Engineer: How does a small protein grip strands that offer both backbone hydrogen bonds and greasy side chains? That is the problem this ABC transporter domain-containing protein poses.

Target: MGRAARAAKVDAALATVGLADSADAHPWQLSGGMQQRVAIARAVAYEPSVLLMDEPFAAVDAQTRADLEDLVRHLWRQLGVTVLFVTHDIDESVYLGQRVLVLSNRPTVILEDVRIDLPDDRHQLETRSSPQFAKLRRQVYEMIQLAKRATARNYCIR

Starting minibinder: MIRYYRDRDLPASASRFFREHPGEAFAIVFLDGEIVAFRLRLSDGEEVVFRFDRERDRFVEVN

The two are predicted to dock like this:
Amino acid sequence: MGRAARAAKVDAALATVGLADSADAHPWQLSGGMQQRVAIARAVAYEPSVLLMDEPFAAVDAQTRADLEDLVRHLWRQLGVTVLFVTHDIDESVYLGQRVLVLSNRPTVILEDVRIDLPDDRHQLETRSSPQFAKLRRQVYEMIQLAKRATARNYCIR
Amino acid sequence: MIRYYRDRDLPASASRFFREHPGEAFAIVFLDGEIVAFRLRLSDGEEVVFRFDRERDRFVEVN
Repeated sequence: MGRAARAAKVDAALATVGLADSADAHPWQLSGGMQQRVAIARAVAYEPSVLLMDEPFAAVDAQTRADLEDLVRHLWRQLGVTVLFVTHDIDESVYLGQRVLVLSNRPTVILEDVRIDLPDDRHQLETRSSPQFAKLRRQVYEMIQLAKRATARNYCIR
Repeated sequence: MIRYYRDRDLPASASRFFREHPGEAFAIVFLDGEIVAFRLRLSDGEEVVFRFDRERDRFVEVN
């Protein structure tokens, strides 16, 4: 990959994440979610098969997290990249995913593969307050409780 | 943490699964900090099993 081609991909990725005018910024000049946006931009510039985000927003405030979640939704819709988002937050999982995988602990298996039947065009207030969202949140919560009970039984071995 | 993986970085089982789900957004809810294995059914009914090793930031086969 030539330098010009790489630079063009980085510039396009920065524009996609809303940082077109921050290409020359140093890391210490970045704050309030910009570090996450830069990391996402660099990752997508290589056109990956899978973009993994493992609890990427744990250290950001609620408004910044909401903005970054919407960025992830935008990237998914705009670029068609496969996204794997790992989180402990049920509401975040339902807001972001087309499918929510609830996994057991040892043996590690998928207990439930919850299809998220929400419109692809999601909004922080309207979507999160909808009856459909509440139903899905409850479903995921119940699957997590099932996973906890299965794990407890496995520890009771004679 | 934000990572990217090309097909060559994936074990065969994971590559087979993700090829059936191009451009899909998955969210994973886990019970503890340890990596969980994915036991996923392909469109032909076959199961594939792989896991994500969070300490090494990679997908690995379950042997």

Analyst: Every structure and outcome here is computed, not measured. Edited residues are the binder's, and the residues they touch are the target's.

Engineer: The first step is Phe30Pro/Phe52Tyr. These phenylalanines rest on target Val86 and Leu52, respectively. Is predicted binding weaker or stronger?

Analyst: Stronger, so both edits carry forward. Both contacts persist, and binder Leu31 gains Leu103. Proline may stiffen the strand's end, but neither edit is tested alone.

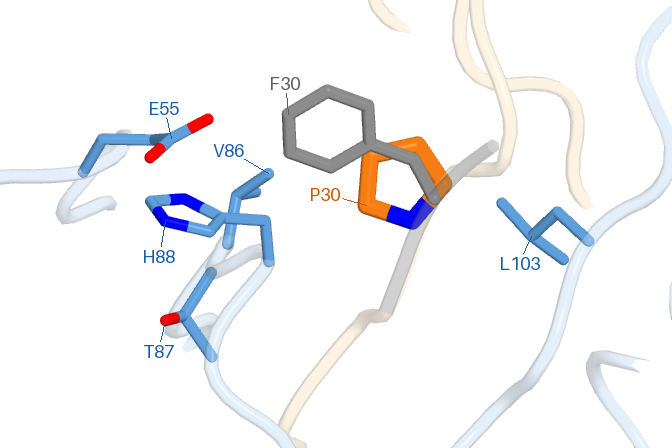
Phe30Pro near Val86 and Leu103, with the old side chain gray, the new orange and target residues blue. In every panel, a dashed line is a polar contact in that particular model; the description keeps to bonds found in a majority of the models.

Engineer: Ala25Val/Phe59Thr: Ala25 touches Trp76, and Phe59 touches Leu84. Predicted gain, loss, or wash?

Analyst: Loss. Val25 adds Val83, Leu96 and Gly97, but Thr59 has no lasting contact. Uncovering Leu84 may outweigh the added packing.

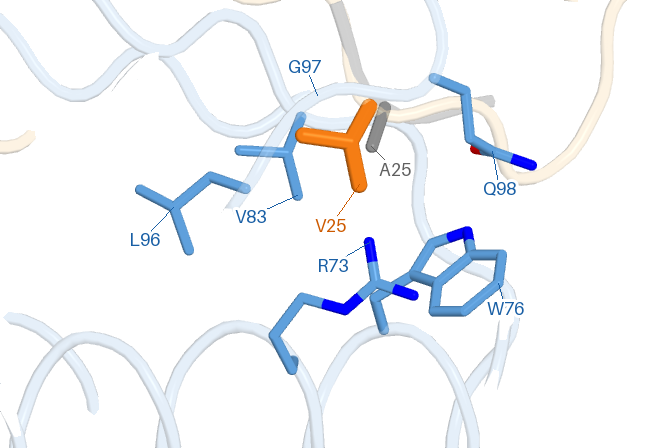
Ala25Val near Trp76, Val83 and Leu96.

Engineer: Leu40 has no stable contact, while Phe59 covers Leu84. After Leu40Phe/Phe59Ala, how well is it expected to bind?

Analyst: Probably less well. Phe40 only grazes Ile110, and Ala59 leaves Leu84. Losing that ring is the shared suspect in both setbacks.

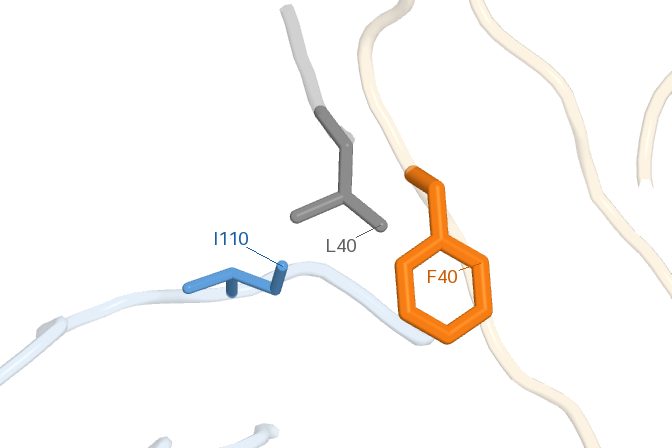
Leu40Phe beside Ile110.

Engineer: Met1 packs and pairs backbones with Asp54; Leu31 does both with Leu103 and touches Ser104 and Ala147. Is Met1Asn/Leu31Glu a predicted upgrade?

Analyst: No, a sideways move, and not kept. Asn1 retains the backbone bond, while Glu31 lies against Ser104 and Asn105. Those polar neighbours may compensate for lost contacts.

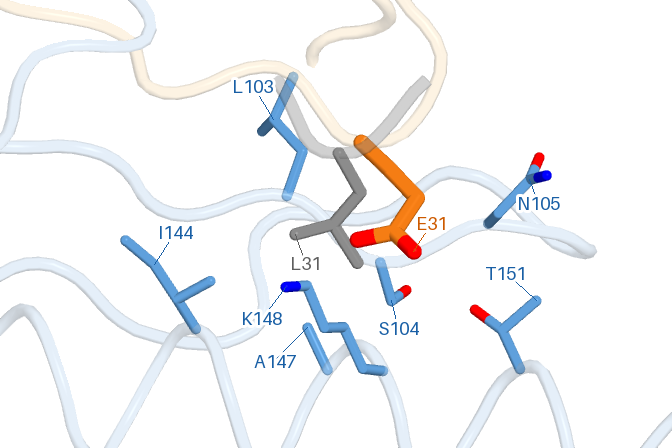
Leu31Glu near Leu103, Ser104 and Asn105.

Engineer: Asp32 hydrogen-bonds to Asn105, and Val36 touches Leu103. Weaker or stronger in the model with Asp32His/Val36Asn?

Analyst: Neither, so they are dropped. His32 touches Asn105 without the bond, and Asn36 skims Leu103 and Ser104. These loop contacts seem to matter little.

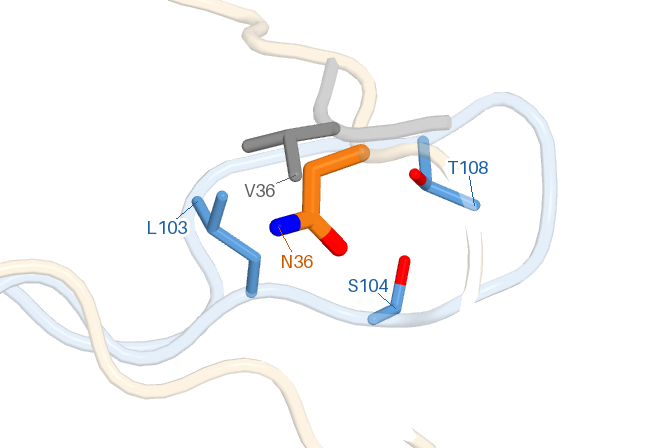
Val36Asn near Leu103 and Ser104.

Engineer: Tyr4Asp/Phe18Tyr: Tyr4 meets Ala43, Tyr46 and Pro48; helix residue Phe18 covers Val50, Thr82 and Leu84. Computed gain, loss, or wash?

Analyst: A large loss. Asp4 loses Tyr46, while Tyr18 keeps its partners. Putting a charge or a hydroxyl against mostly nonpolar surface may cost water bonds that nothing replaces.

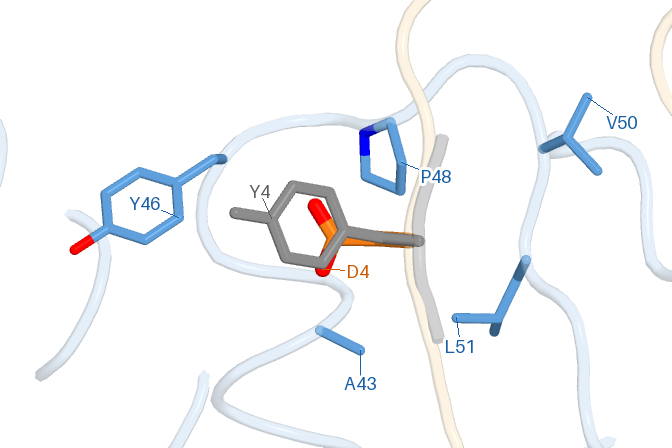
Tyr4Asp near Ala43, Tyr46 and Pro48.

Engineer: On the second strand, Ala25 touches Trp76, and Phe26 touches Thr82, Leu84, Arg99 and Leu101. How is binding predicted to fare after Ala25Ile/Phe26Leu?

Analyst: Probably better, and this becomes the best design so far. Ile25 adds Val83, Leu96 and Gly97; Leu26 still packs on Leu84 and Arg99. Filling the hydrophobic pocket by Trp76 plausibly helps, though the edits come together.

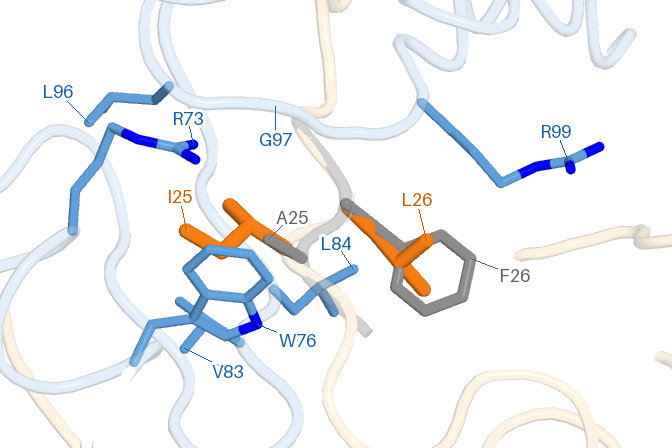
Ala25Ile/Phe26Leu near Trp76, Val83, Leu84 and Leu96.

Engineer: Tyr4 still meets Ala43, Tyr46 and Pro48, and loop residue Pro22 brushes Thr82. Is Tyr4Gly/Pro22Ala a predicted upgrade?

Analyst: Yes, and both carry forward. Gly4 and Ala22 hardly touch the target, though binder Ile2 regains Ala39 and Tyr5 adds a hydrogen bond to Ser49. The first strand may settle better; the ring at position 4 appears dispensable.

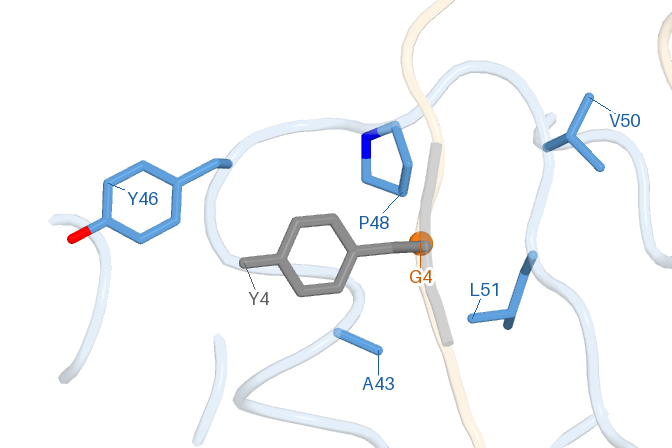
Tyr4Gly near Ala43, Tyr46 and Pro48.

Engineer: Glu24 pairs backbones with Val83, and Ala27 sits against Ser93 and Val100. Is Glu24Asp/Ala27Glu predicted weaker or stronger?

Analyst: Weaker. Asp24 adds Gln98, and Glu27 reaches Phe85, Leu96 and Gly97. Burying a carboxylate there probably costs more than the contacts repay.

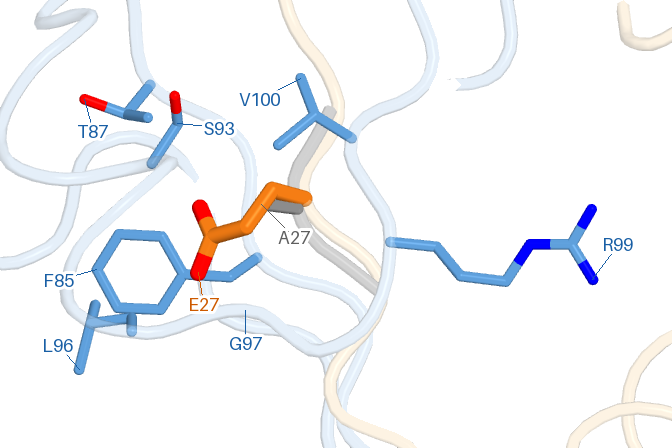
Ala27Glu near Phe85, Ser93 and Leu96.

Engineer: Asp7Glu/Leu40Ala: Asp7's backbone bonds to Ser49, and Leu40 has no regular partner. Modelled gain, loss, or wash?

Analyst: Wash, and not kept. Glu7 makes the same bond, which needs no particular side chain, and Ala40 just brushes Ile110.

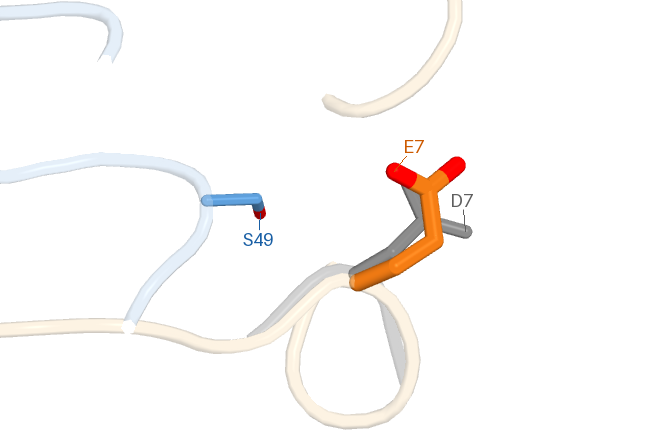
Asp7Glu beside Ser49.

Engineer: Gly23's backbone bonds to Trp76 and Thr82, and Ile25 fills the Trp76 pocket. How well should it bind after Gly23Ala/Ile25Leu?

Analyst: Probably about as well, so Gly23 and Ile25 stay. Ala23 adds Gly80; Leu25 keeps Trp76, Val83 and Leu96. A hydrophobe of equal size seems to serve.

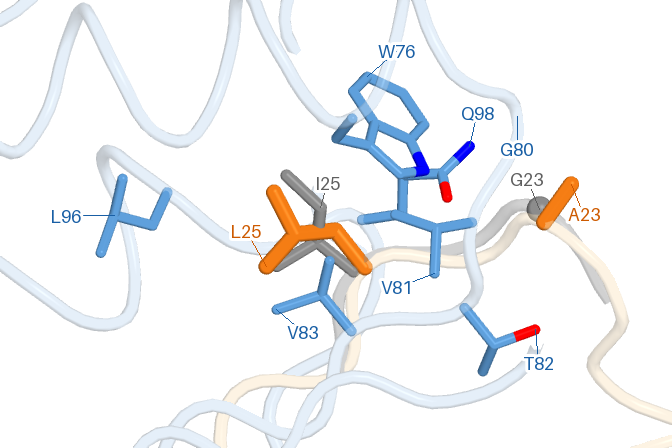
Ile25Leu/Gly23Ala near Trp76, Gly80 and Val83.

Engineer: Phe18 covers Val50 and Leu84; Val29 pairs backbones with Leu101 and Leu103 and touches Ile144. Is Phe18Met/Val29Pro a predicted upgrade?

Analyst: No, a downgrade. Met18 keeps both partners, but Pro29, though touching Val100 and Ile144, loses both backbone pairings. Proline has no amide hydrogen to donate, which likely disrupts the sheet.

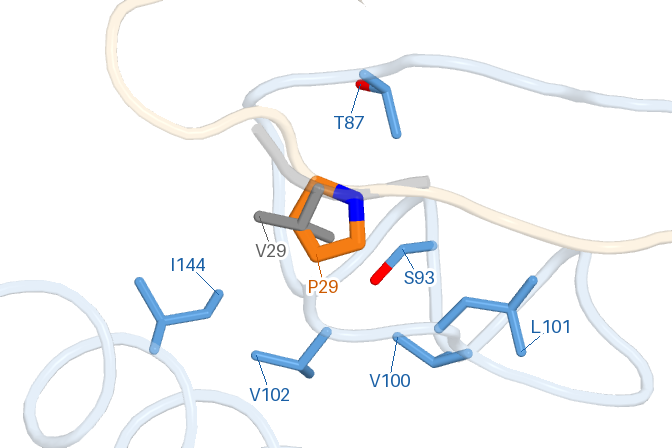
Val29Pro near Val100, Leu101 and Ile144.

Engineer: Glu24 pairs with Val83, while Leu40 remains unengaged. Weaker or stronger in the model with Glu24Pro/Leu40Arg?

Analyst: Far weaker. Pro24 keeps the pairing. Arg40 forms a salt bridge with Asp113 but approaches positively charged Arg99. Repulsion or a strained strand could be responsible.

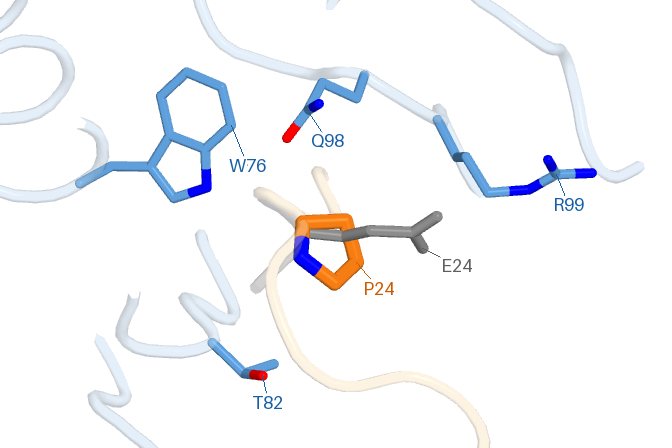
Glu24Pro near Gln98 and Arg99.

Engineer: Phe18Gly/Glu24Asp: Phe18 lies on Val50 and Leu84, and Glu24 pairs with Val83. Predicted gain, loss, or wash?

Analyst: A heavy loss. Asp24 still pairs, but Gly18 offers only a backbone bond to Thr82. Glycine strips away hydrophobic cover and may loosen the helix.

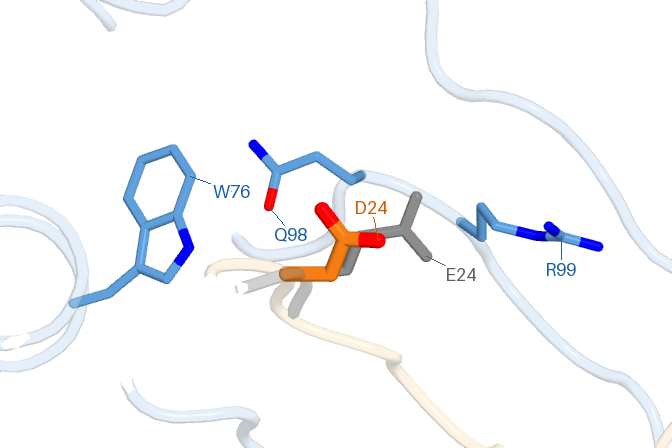
Glu24Asp near Gln98 and Arg99.

Engineer: Arg3 pairs backbones with target Leu52, and Ala27 touches Ser93 and Val100. How well is it expected to bind after Arg3Val/Ala27Phe?

Analyst: Probably far less well. Val3 still pairs, while Phe27 also presses on Phe85, Thr87, Glu92, Leu96 and Gly97. As with glutamate, more contact here may mean crowding.

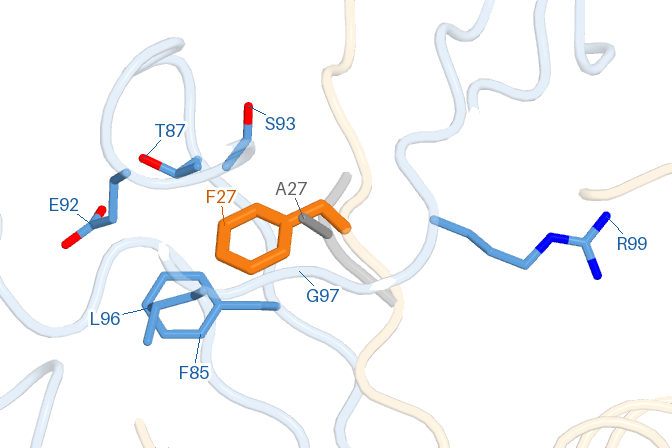
Ala27Phe near Phe85, Thr87 and Ser93.

Engineer: Met1 touches target Leu52 and pairs with Asp54; Arg3 pairs with Leu52. Is Met1Leu/Arg3Asn a predicted upgrade?

Analyst: No, a sideways move, also dropped. Leu1 loses Leu52, but both backbone pairings survive, and they seem to be what counts.

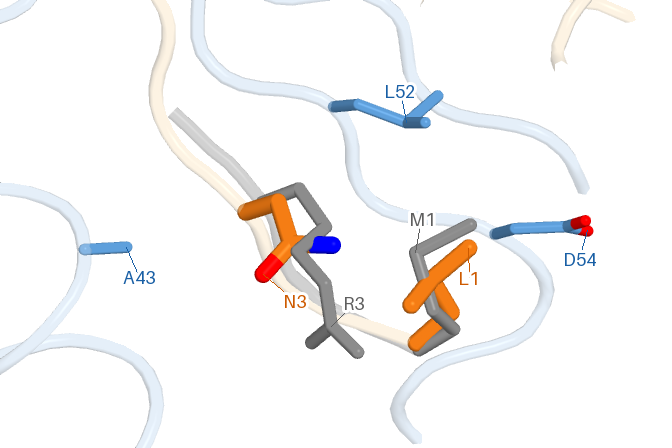
Met1Leu/Arg3Asn near Leu52 and Asp54.

Engineer: Phe18 covers Val50 and Leu84; Ile25 touches Trp76, Val83, Leu96 and Gly97. Is Phe18Ile/Ile25Val predicted weaker or stronger?

Analyst: Weaker. Both keep those partners, and Ile18 adds Thr82, so the contacts hardly explain it. Smaller side chains may fit less snugly.

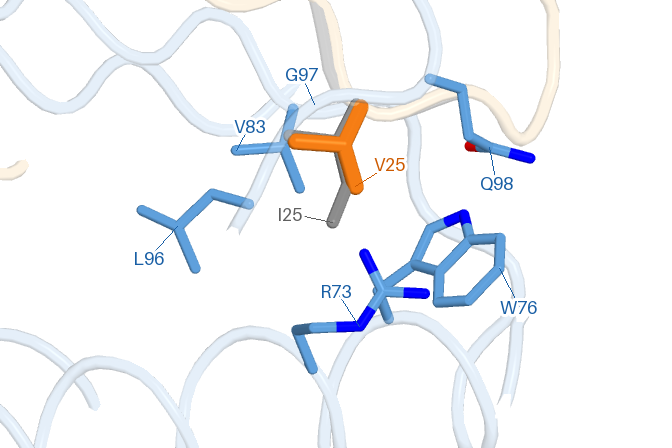
Ile25Val near Trp76, Val83 and Leu96.

Engineer: Ile25Ala/Leu26Phe: Ile25 occupies the Trp76 pocket, and Leu26 touches Leu84 and Arg99. Computed gain, loss, or wash?

Analyst: Loss. Phe26 regains Thr82 and Leu101, but Ala25 packs only on Trp76. Reversing the earlier pair supports its value, probably through pocket filling.

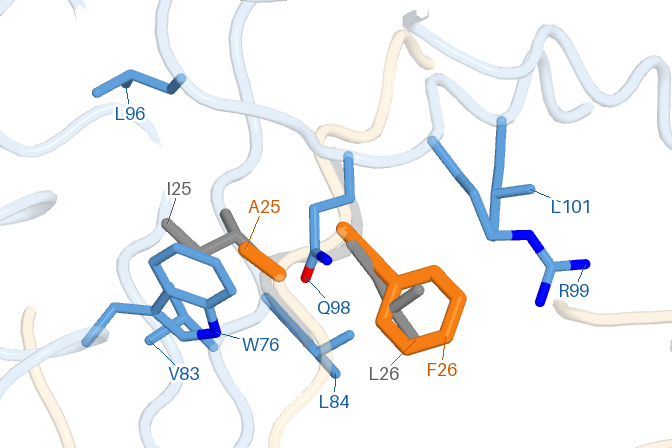
Ile25Ala/Leu26Phe near Trp76, Leu84 and Leu101.

Engineer: Which design comes out best?

Analyst: The one carrying Tyr4Gly/Pro22Ala/Ala25Ile/Phe26Leu/Phe30Pro/Phe52Tyr. It is predicted to bind far better than the start, with a confidently modelled interface.

Final sequence: MIRGYRDRDLPASASRFFREHAGEILAIVPLDGEIVAFRLRLSDGEEVVFRYDRERDRFVEVN

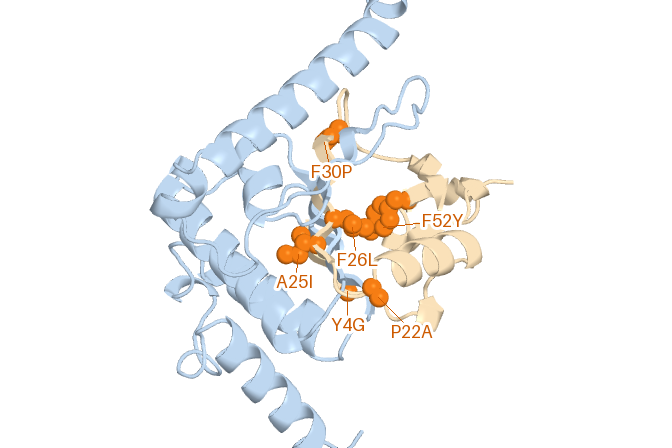
The final complex, with the target pale blue, the binder pale orange and side chains that differ from the start as orange spheres.

Engineer: What does this target want from a binder?

Analyst: The predictions favor backbone pairing along two binder strands: positions 1, 3 and 5 with the target's Ser49 to Asp54 stretch, and 24 to 29 with the strands around Val83 and Leu101. Binder Ile2 and Ile28 add hydrophobic packing, though neither is varied.

They favor isoleucine or leucine at 25 in the Trp76 pocket, alongside leucine at 26, a small residue at 27, and phenylalanines at 18 and 59 over Leu84. Glycine suits 4 and proline suits 30, while 1, 7, 32 and 36 look tolerant. Glu24 is best left alone, since every step changing it fares worse.

They disfavor bulk or charge at 27, aspartate at 4, proline at 24 or 29, and arginine at 40 near target Arg99. Because the edits come in pairs, each single-position preference remains an inference.